# Mutations in a minibinder against a Nif11 domain-containing protein

The target was a Nif11 domain-containing protein from Candidatus Nomurabacteria.

Target sequence: MSIWEQIRRPSFGKPDRLSENSPIFQKYFLIMLRRTILEKKFPFYESYQRHSVEQAMKAGPEDDIEPLIAEVAEYEKKLKNKKSAELIKFAKEEGLELTDEEIQAAKNDAKDVLIHDPEL

Starting binder sequence: SSEEASREVKANMKELKEAAKAGDDRGAMRLTIAIIKIIKTNGSAALSGLSKSQLVSEVEELILSEDDDQVVPLIIILLAVVDSV

In silico complex, binder last:
């Protein structure tokens, strides 16, 4: 049984963390918006995130920095220090415009992490 | 034993806070995963002798202070796991 299957729990999440005014919700919503932009920019981004987690678990030396991995890391830096409105504007300027449905999906994903079985 | 599990949680939380302060994202990921595993394996025994409310506050503080796309989701999972026991 993988660690991700073991993390699943039925009683996760408190109502106050689900409020859109909650700093924890706002932080995870911001992270989910960045993930949405990165997935639009890099179709392999989900595999990239899984690889990073697996490498951290192995505790081995990080010998396989590929040019593509460096490009993703460099783009991630462009998204940091931006609030959600700034990210939405930036995505539009980059030709990666977020639809209302995509923005709502990011909010729903943030709530799902705080309630059920968060994906990484 | 429950005392050993809770000592490991406490020690790893200290190291996690240090890794986060140092900007050691890979270390922060590894330590977060380690704490999650200890709690998932031992349940409430992993928090024996620890203040759950203080641990929750420490984890929330880390979530708010961190800004890495791989680290933050893992720390949020840790919050969920701590909160569940």
């Amino acid at each position: 049984m993988s660690i991700w299957e073991q993390i699943r729990r039925p009683s996760f999440g408190k109502p106050d963390r689900l409020s859109e005014n909650s700093p924890i919700f706002q932080k995870y919503f911001l992270i989910m918006l960045r993930r949405t932009i990165l997935e639009k920019k890099f179709p392999f981004y989900e595999s990239y995130q899984r690889h990073s987690v697996e490498q951290a678990m192995k505790a081995g030396p990080e010998d396989d920095i590929e040019p593509l991995i460096a490009e993703v890391a460099e783009y991630e830096k462009k998204l940091k220090n931006k609030k959600s409105a700034e990210l939405i504007k930036f995505a539009k300027e980059e030709g990666l415009e977020l639809t209302d449905e995509e923005i709502q999906a990011a909010k729903n994903d943030a709530k799902d992490v705080l309630i059920h079985d968060p994906e990484l | 034993s429950s005392e050993e599990a809770s000592r490991e949680v406490k020690a790893n939380m200290k190291e996690l806070k240090e890794a986060a302060k140092a900007g050691d994202d890979r270390g922060a990921m590894r330590l977060t995963i380690a704490i999650i595993k200890i709690i998932k394996t031992n349940g409430s025994a992993a928090l024996s002798g620890l203040s759950k409310s203080q641990l929750v506050s420490e984890v929330e503080e880390l979530i708010l202070s961190e800004d890495d796309d791989q680290v933050v989701p893992l720390i949020i999972i840790l919050l969920a796991v701590v909160d569940s026991v």

All structures were computer models, and all effects on binding were predicted from them rather than measured.

## R26Y and D69H

For the R26Y/D69H variant, predicted affinity declined sharply. In the template (the best design so far, initially the starting binder), R26 in helix 2 formed a salt bridge with target E62, and D69 in helix 4 formed one with target R34. The variant could not be placed reliably on the target. Either lost charge could have been responsible.

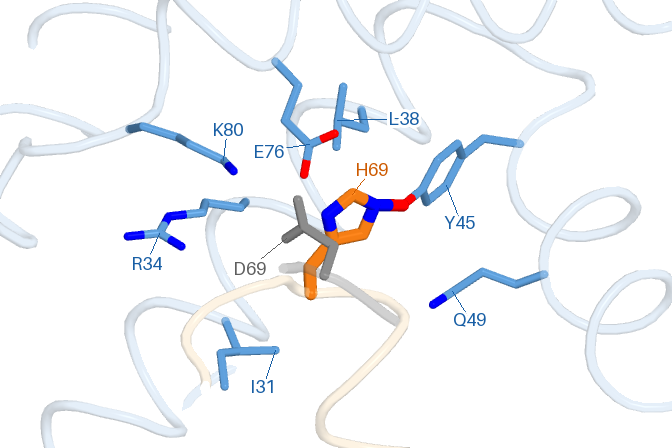
D69H near target R34, Q49 and E76, with the old side chain in gray, the new one in orange and target residues in blue. These views use one predicted model apiece and draw its polar contacts as dashes; only those that persist from model to model count as bonds in the text.

## I63D and L74F

Applied to the template, I63D with L74F strongly disfavored binding in the model. Binder I63, in helix 3, had packed against target I24, while L74 only grazed target V53 and L120. No dependable pose emerged. A charge at a hydrophobic contact was a plausible cause, as was the added bulk at position 74.

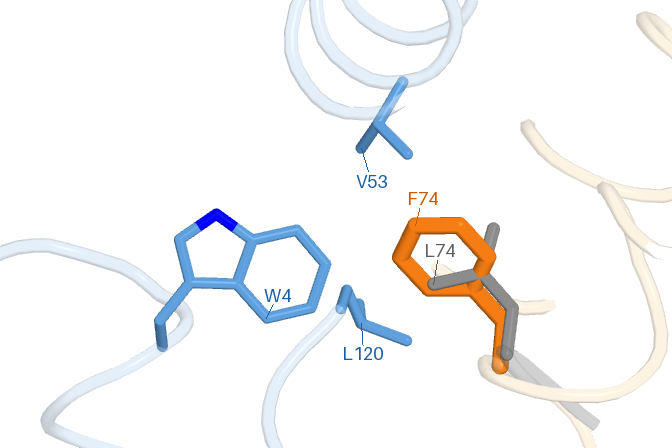
L74F, overlaid on the earlier pose, with target W4, V53 and L120.

## I63L and D83H

The predicted effect of I63L with D83H was highly unfavorable, and the binding mode became uncertain. Leucine reshaped the side chain that had met target I24, and histidine removed the helix 4 carboxylate that had paired with target K14 and R17. The two effects could not be separated.

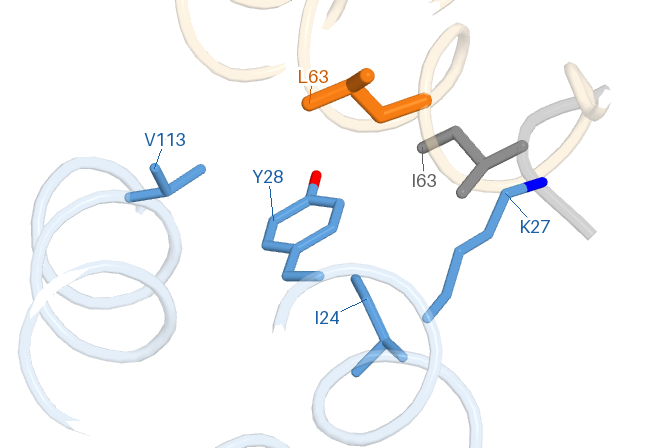
I63L with target I24, K27 and Y28.

## Q70D

With the template as the baseline, Q70D left predicted affinity about level. This helix 4 residue exchanged a hydrogen bond to target Y45 for one to target Q49. As the pose shifted, binder D67 lost its salt bridge with target R34, and binder D69 gained one with target K80. These exchanges may have canceled out, and the mutation was not kept.

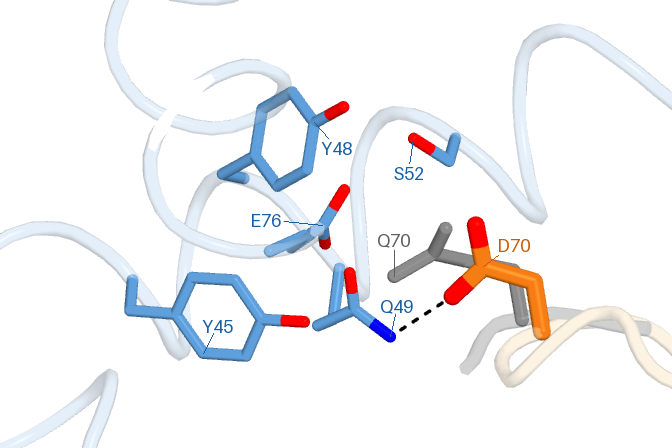
Q70D with target Y45, Q49 and S52.

## I63F

The I63F substitution greatly reduced predicted affinity. Binder I63 had packed on target I24, with its backbone hydrogen-bonded to target K27, but phenylalanine gave no reliable complex. Since the ring was also hydrophobic, the site probably depended on side-chain size and shape.

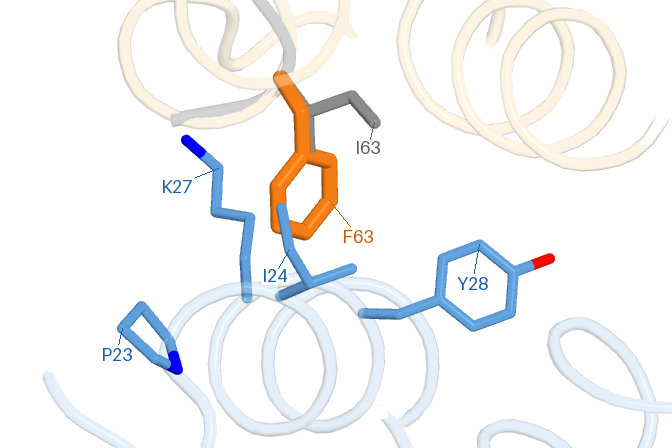
I63F, overlaid on the earlier pose, with target P23, I24, K27 and Y28.

## D69E

For the D69E variant, computed affinity held steady. Glutamate preserved the salt bridge with target R34 and the backbone hydrogen bond to target Q49, and added packing against target R34, L38 and E76. The site apparently tolerated a longer acid without benefiting from it, and the template retained D69.

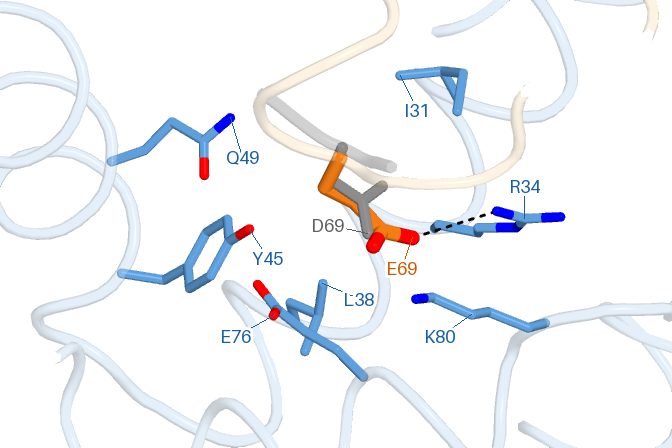
D69E with target R34, L38, Q49 and E76.

## D69N

Applied to the template, D69N was predicted to disfavor binding heavily, leaving the pose unresolved. Asparagine is close to aspartate in size but cannot form a salt bridge with target R34. Together with D69E, this suggested that charge mattered more than length here.

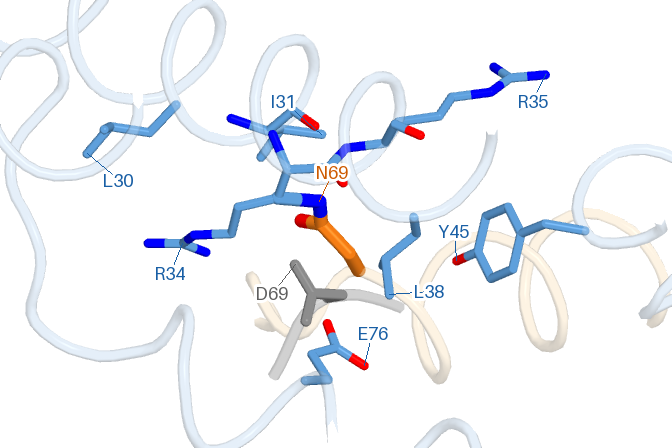
D69N with target I31, R34 and R35.

## E66R and Q70M

The combination of E66R and Q70M was very unfavorable in the prediction, with no credible placement on the target. Binder E66, in the loop before helix 4, had hydrogen-bonded to target K27 through its backbone, so arginine there may have been repelled by the lysine. Methionine, meanwhile, gave up the polar group that had bonded to target Y45. Neither was tested alone.

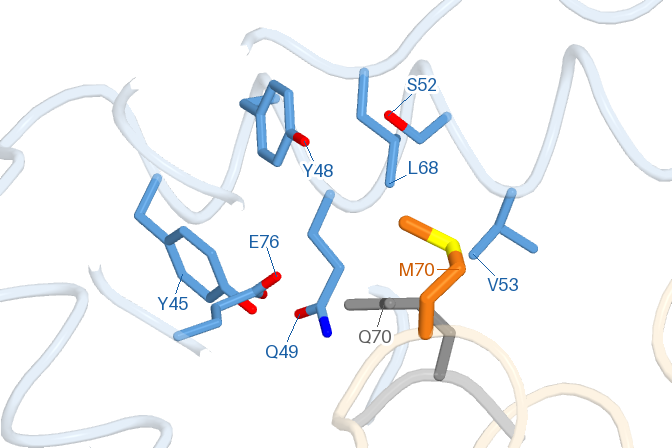
Q70M with target Y45, Q49 and S52.

## E60A

Relative to the template, E60A lowered predicted affinity substantially. Binder E60, in helix 3, had formed a salt bridge with target R17 and packed on target I24. Alanine lacked both the charge and the reach, which may explain why no well-defined pose remained.

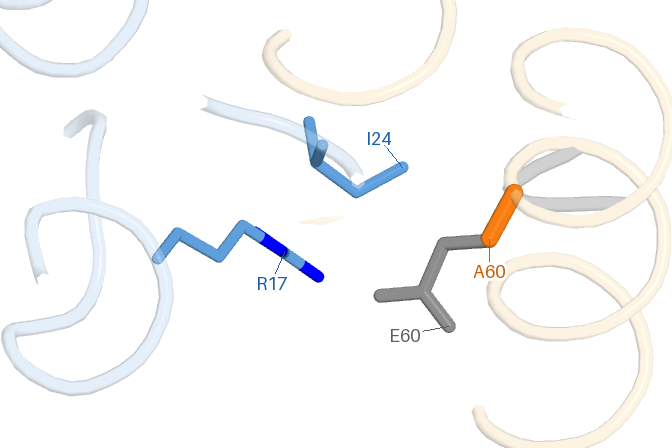
E60A, overlaid on the earlier pose, with target R17 and I24.

## K40R

The K40R substitution was roughly neutral with respect to predicted affinity. Binder K40, in helix 2, had only brushed target Q6, whereas arginine formed a salt bridge with target D117 and a hydrogen bond to the backbone of target P118. The added contacts brought no clear gain, and the mutation was not adopted.

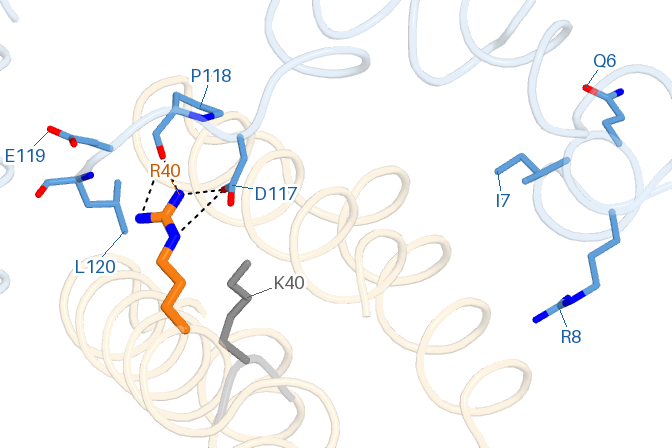
K40R with target Q6, D117 and P118.

## E60R

For the E60R variant, modelled affinity fell steeply and the binder's position became uncertain. The mutation put a positive charge where glutamate had paired with target R17. As with E60A, the result suggested that this template depended on the glutamate's charge, its fit against target I24, or both.

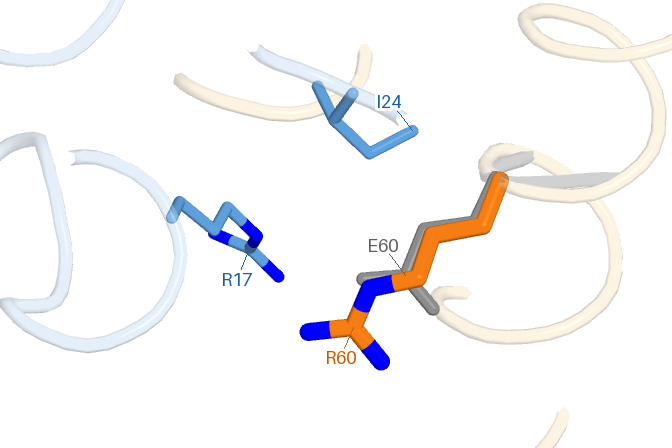
E60R, overlaid on the earlier pose, with target R17 and I24.

## R26E and V72A

Applied together, R26E and V72A markedly disfavored predicted binding and gave no trustworthy pose. The first placed an acid where the binder had paired with target E62. The second trimmed a helix 4 side chain that had packed on target K27 and I31. Repulsion, lost packing or both could have contributed.

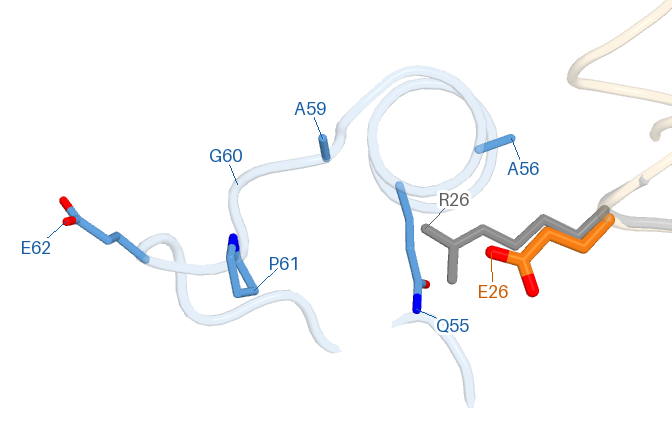
R26E with target Q55, A56 and E62.

## I77K and S84N

The predicted effect of I77K with S84N, both in helix 4, was favorable. Binder I77 had scarcely reached target I7 and L120, whereas K77 packed on target P118. N84 lightly touched target I115, H116 and D117, where serine had made no stable contact.

The pose shifted, and binder I36 packed on target L120 while binder K40 engaged target D117 and P118; binder D67 lost its bonds to target R34. Closer contact with the target's acidic C-terminal segment may have helped, although neither mutation could be credited alone. Both entered the template.

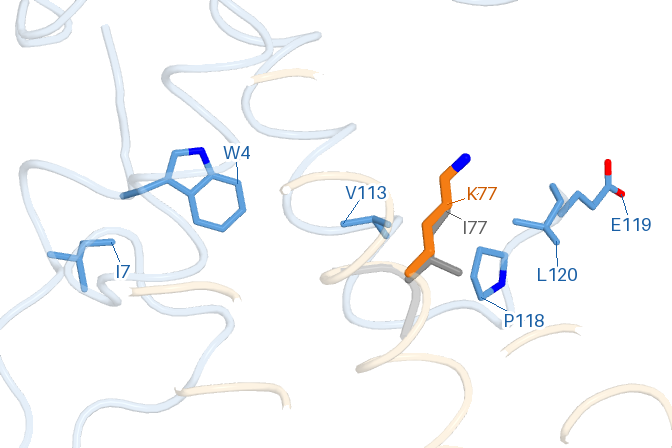
I77K with target I7, P118, E119 and L120.

## V72Y and L79Q

With the new template as the baseline, V72Y with L79Q lowered predicted affinity drastically, and the complex could not be modelled with confidence. Tyrosine may have crowded target K27 and I31, where valine had fitted. Glutamine may also have weakened the packing that binder L79 had made against target R17.

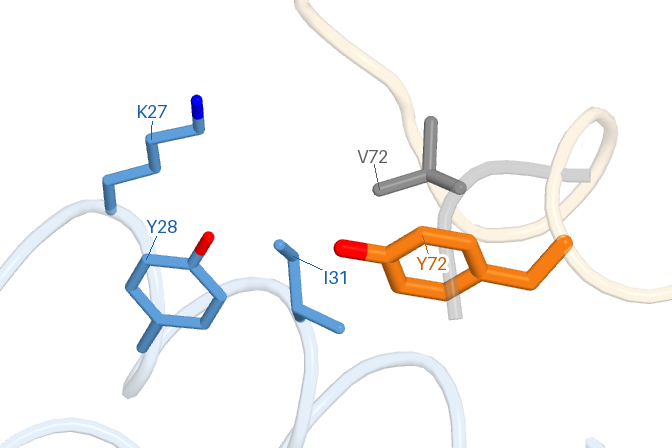
V72Y with target K27, Y28 and I31.

## V72T and L74T

The V72T and L74T substitutions together were about neutral for predicted affinity. Threonine, branched like valine and similar in size, maintained the packing of position 72 on target K27 and I31, suggesting that a hydroxyl was acceptable if the shape was preserved. Position 74 lost only a marginal contact with target L120. Neither mutation was carried forward.

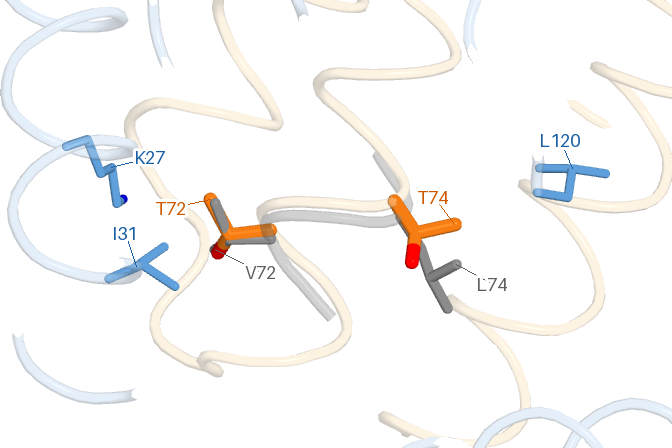
V72T and L74T with target K27, I31 and L120.

## R30I

For the R30I variant, predicted affinity improved. Binder R30, in helix 2, had made little contact with target A56, whereas isoleucine packed on both A56 and A59. A compact hydrophobic side chain probably suited these alanines better than a long, charged one. Binder R26 also gained a hydrogen bond to the backbone of target G60. R30I joined the template.

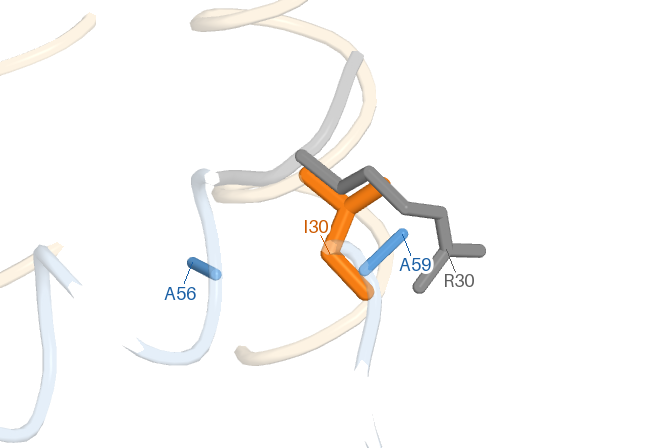
R30I with target A56 and A59.

## L64F and D69Y

Applied to the template, L64F with D69Y severely disfavored computed binding, and no convincing pose was found. Binder L64, in helix 3, had packed on target P23 and I24, and D69 by now formed salt bridges with both target R34 and K80. Losing that charge fitted the D69N result, though the bulk of either ring may also have contributed.

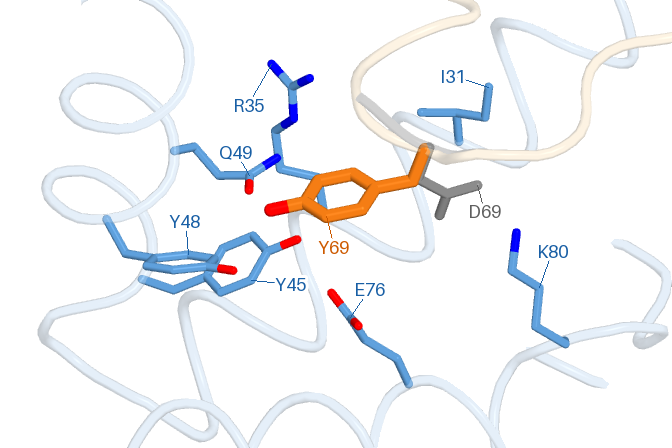
D69Y, overlaid on the earlier pose, with target I31, Q49 and K80.

## P73T

P73T was predicted to be favorable and was incorporated into the template. Proline had packed on target Y28 and I31, while threonine kept only Y28, so the local contacts did not explain the gain. Restoring a backbone amide hydrogen may have let helix 4 settle differently.

Elsewhere, binder I33 gained packing on target L120, Q70 bonded to the backbone of target Q49, and L79 moved from target R17 to L114. Binder E60 and D83 lost their salt bridges with target R17, which thus appeared dispensable in this arrangement.

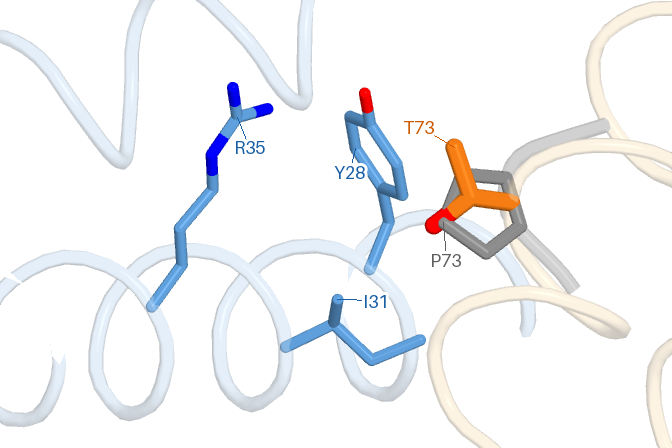
P73T with target Y28, I31 and R35.

## I76L

Relative to the template, I76L lowered predicted affinity. In helix 4, isoleucine had packed on target I24, Y28 and V113, but leucine reached only Y28. Binder N84 also lost its packing on target P15, and E60 regained its salt bridge with target R17. Isoleucine's branching probably fitted this hydrophobic patch better, and I76 was retained.

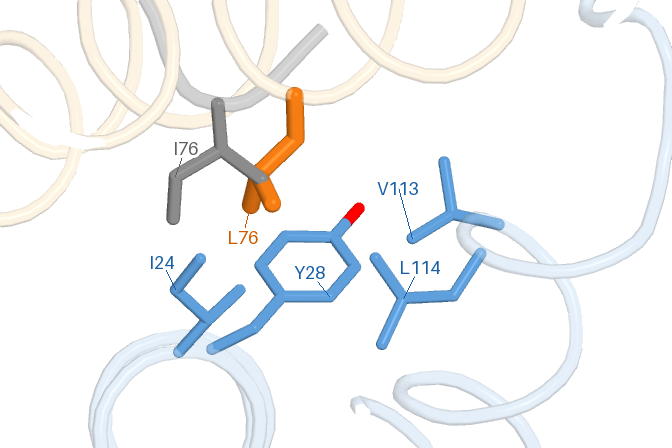
I76L with target I24, Y28 and V113.

## Final design and target preferences

The best design combined R30I, P73T, I77K and S84N. Its predicted binding was far better than that of the starting binder, and its interface was modelled with confidence.

Final binder sequence: SSEEASREVKANMKELKEAAKAGDDRGAMILTIAIIKIIKTNGSAALSGLSKSQLVSEVEELILSEDDDQVVTLIIKLLAVVDNV

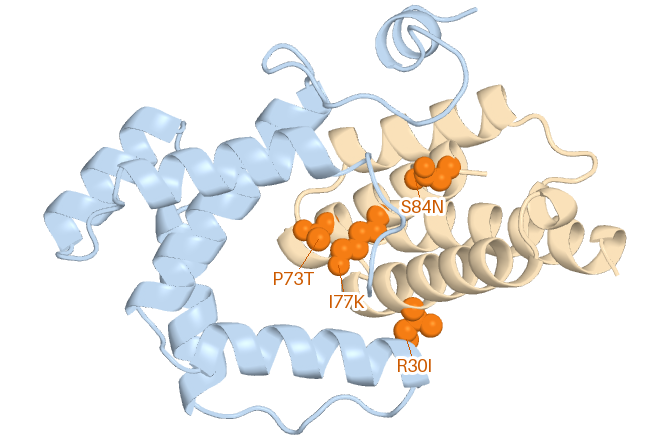
The final complex, with the target in pale blue, the binder in pale orange and side chains that differ from the start as orange spheres.

The predictions favored closely fitted, branched side chains against target I24, K27, Y28, I31 and V113: isoleucine at binder positions 63 and 76, valine or threonine at 72, and threonine over proline at 73. In helix 2, they favored isoleucine at 30 against target A56 and A59, alongside the packing of binder M29 and I33.

Among charged contacts, they favored an acid at binder position 69, facing target R34 and K80. They also supported keeping binder E60, although its salt bridge did not persist. Binder R26 paired with target E62 but was never mutated alone. K77 and N84 were favored as a pair, with K77 meeting target P118 and E119, and N84 meeting target P15.

The changes to avoid, according to the models, were removing the charge at binder position 69, placing alanine or arginine at 60, introducing an aromatic ring at 63, and exchanging isoleucine for leucine at 76.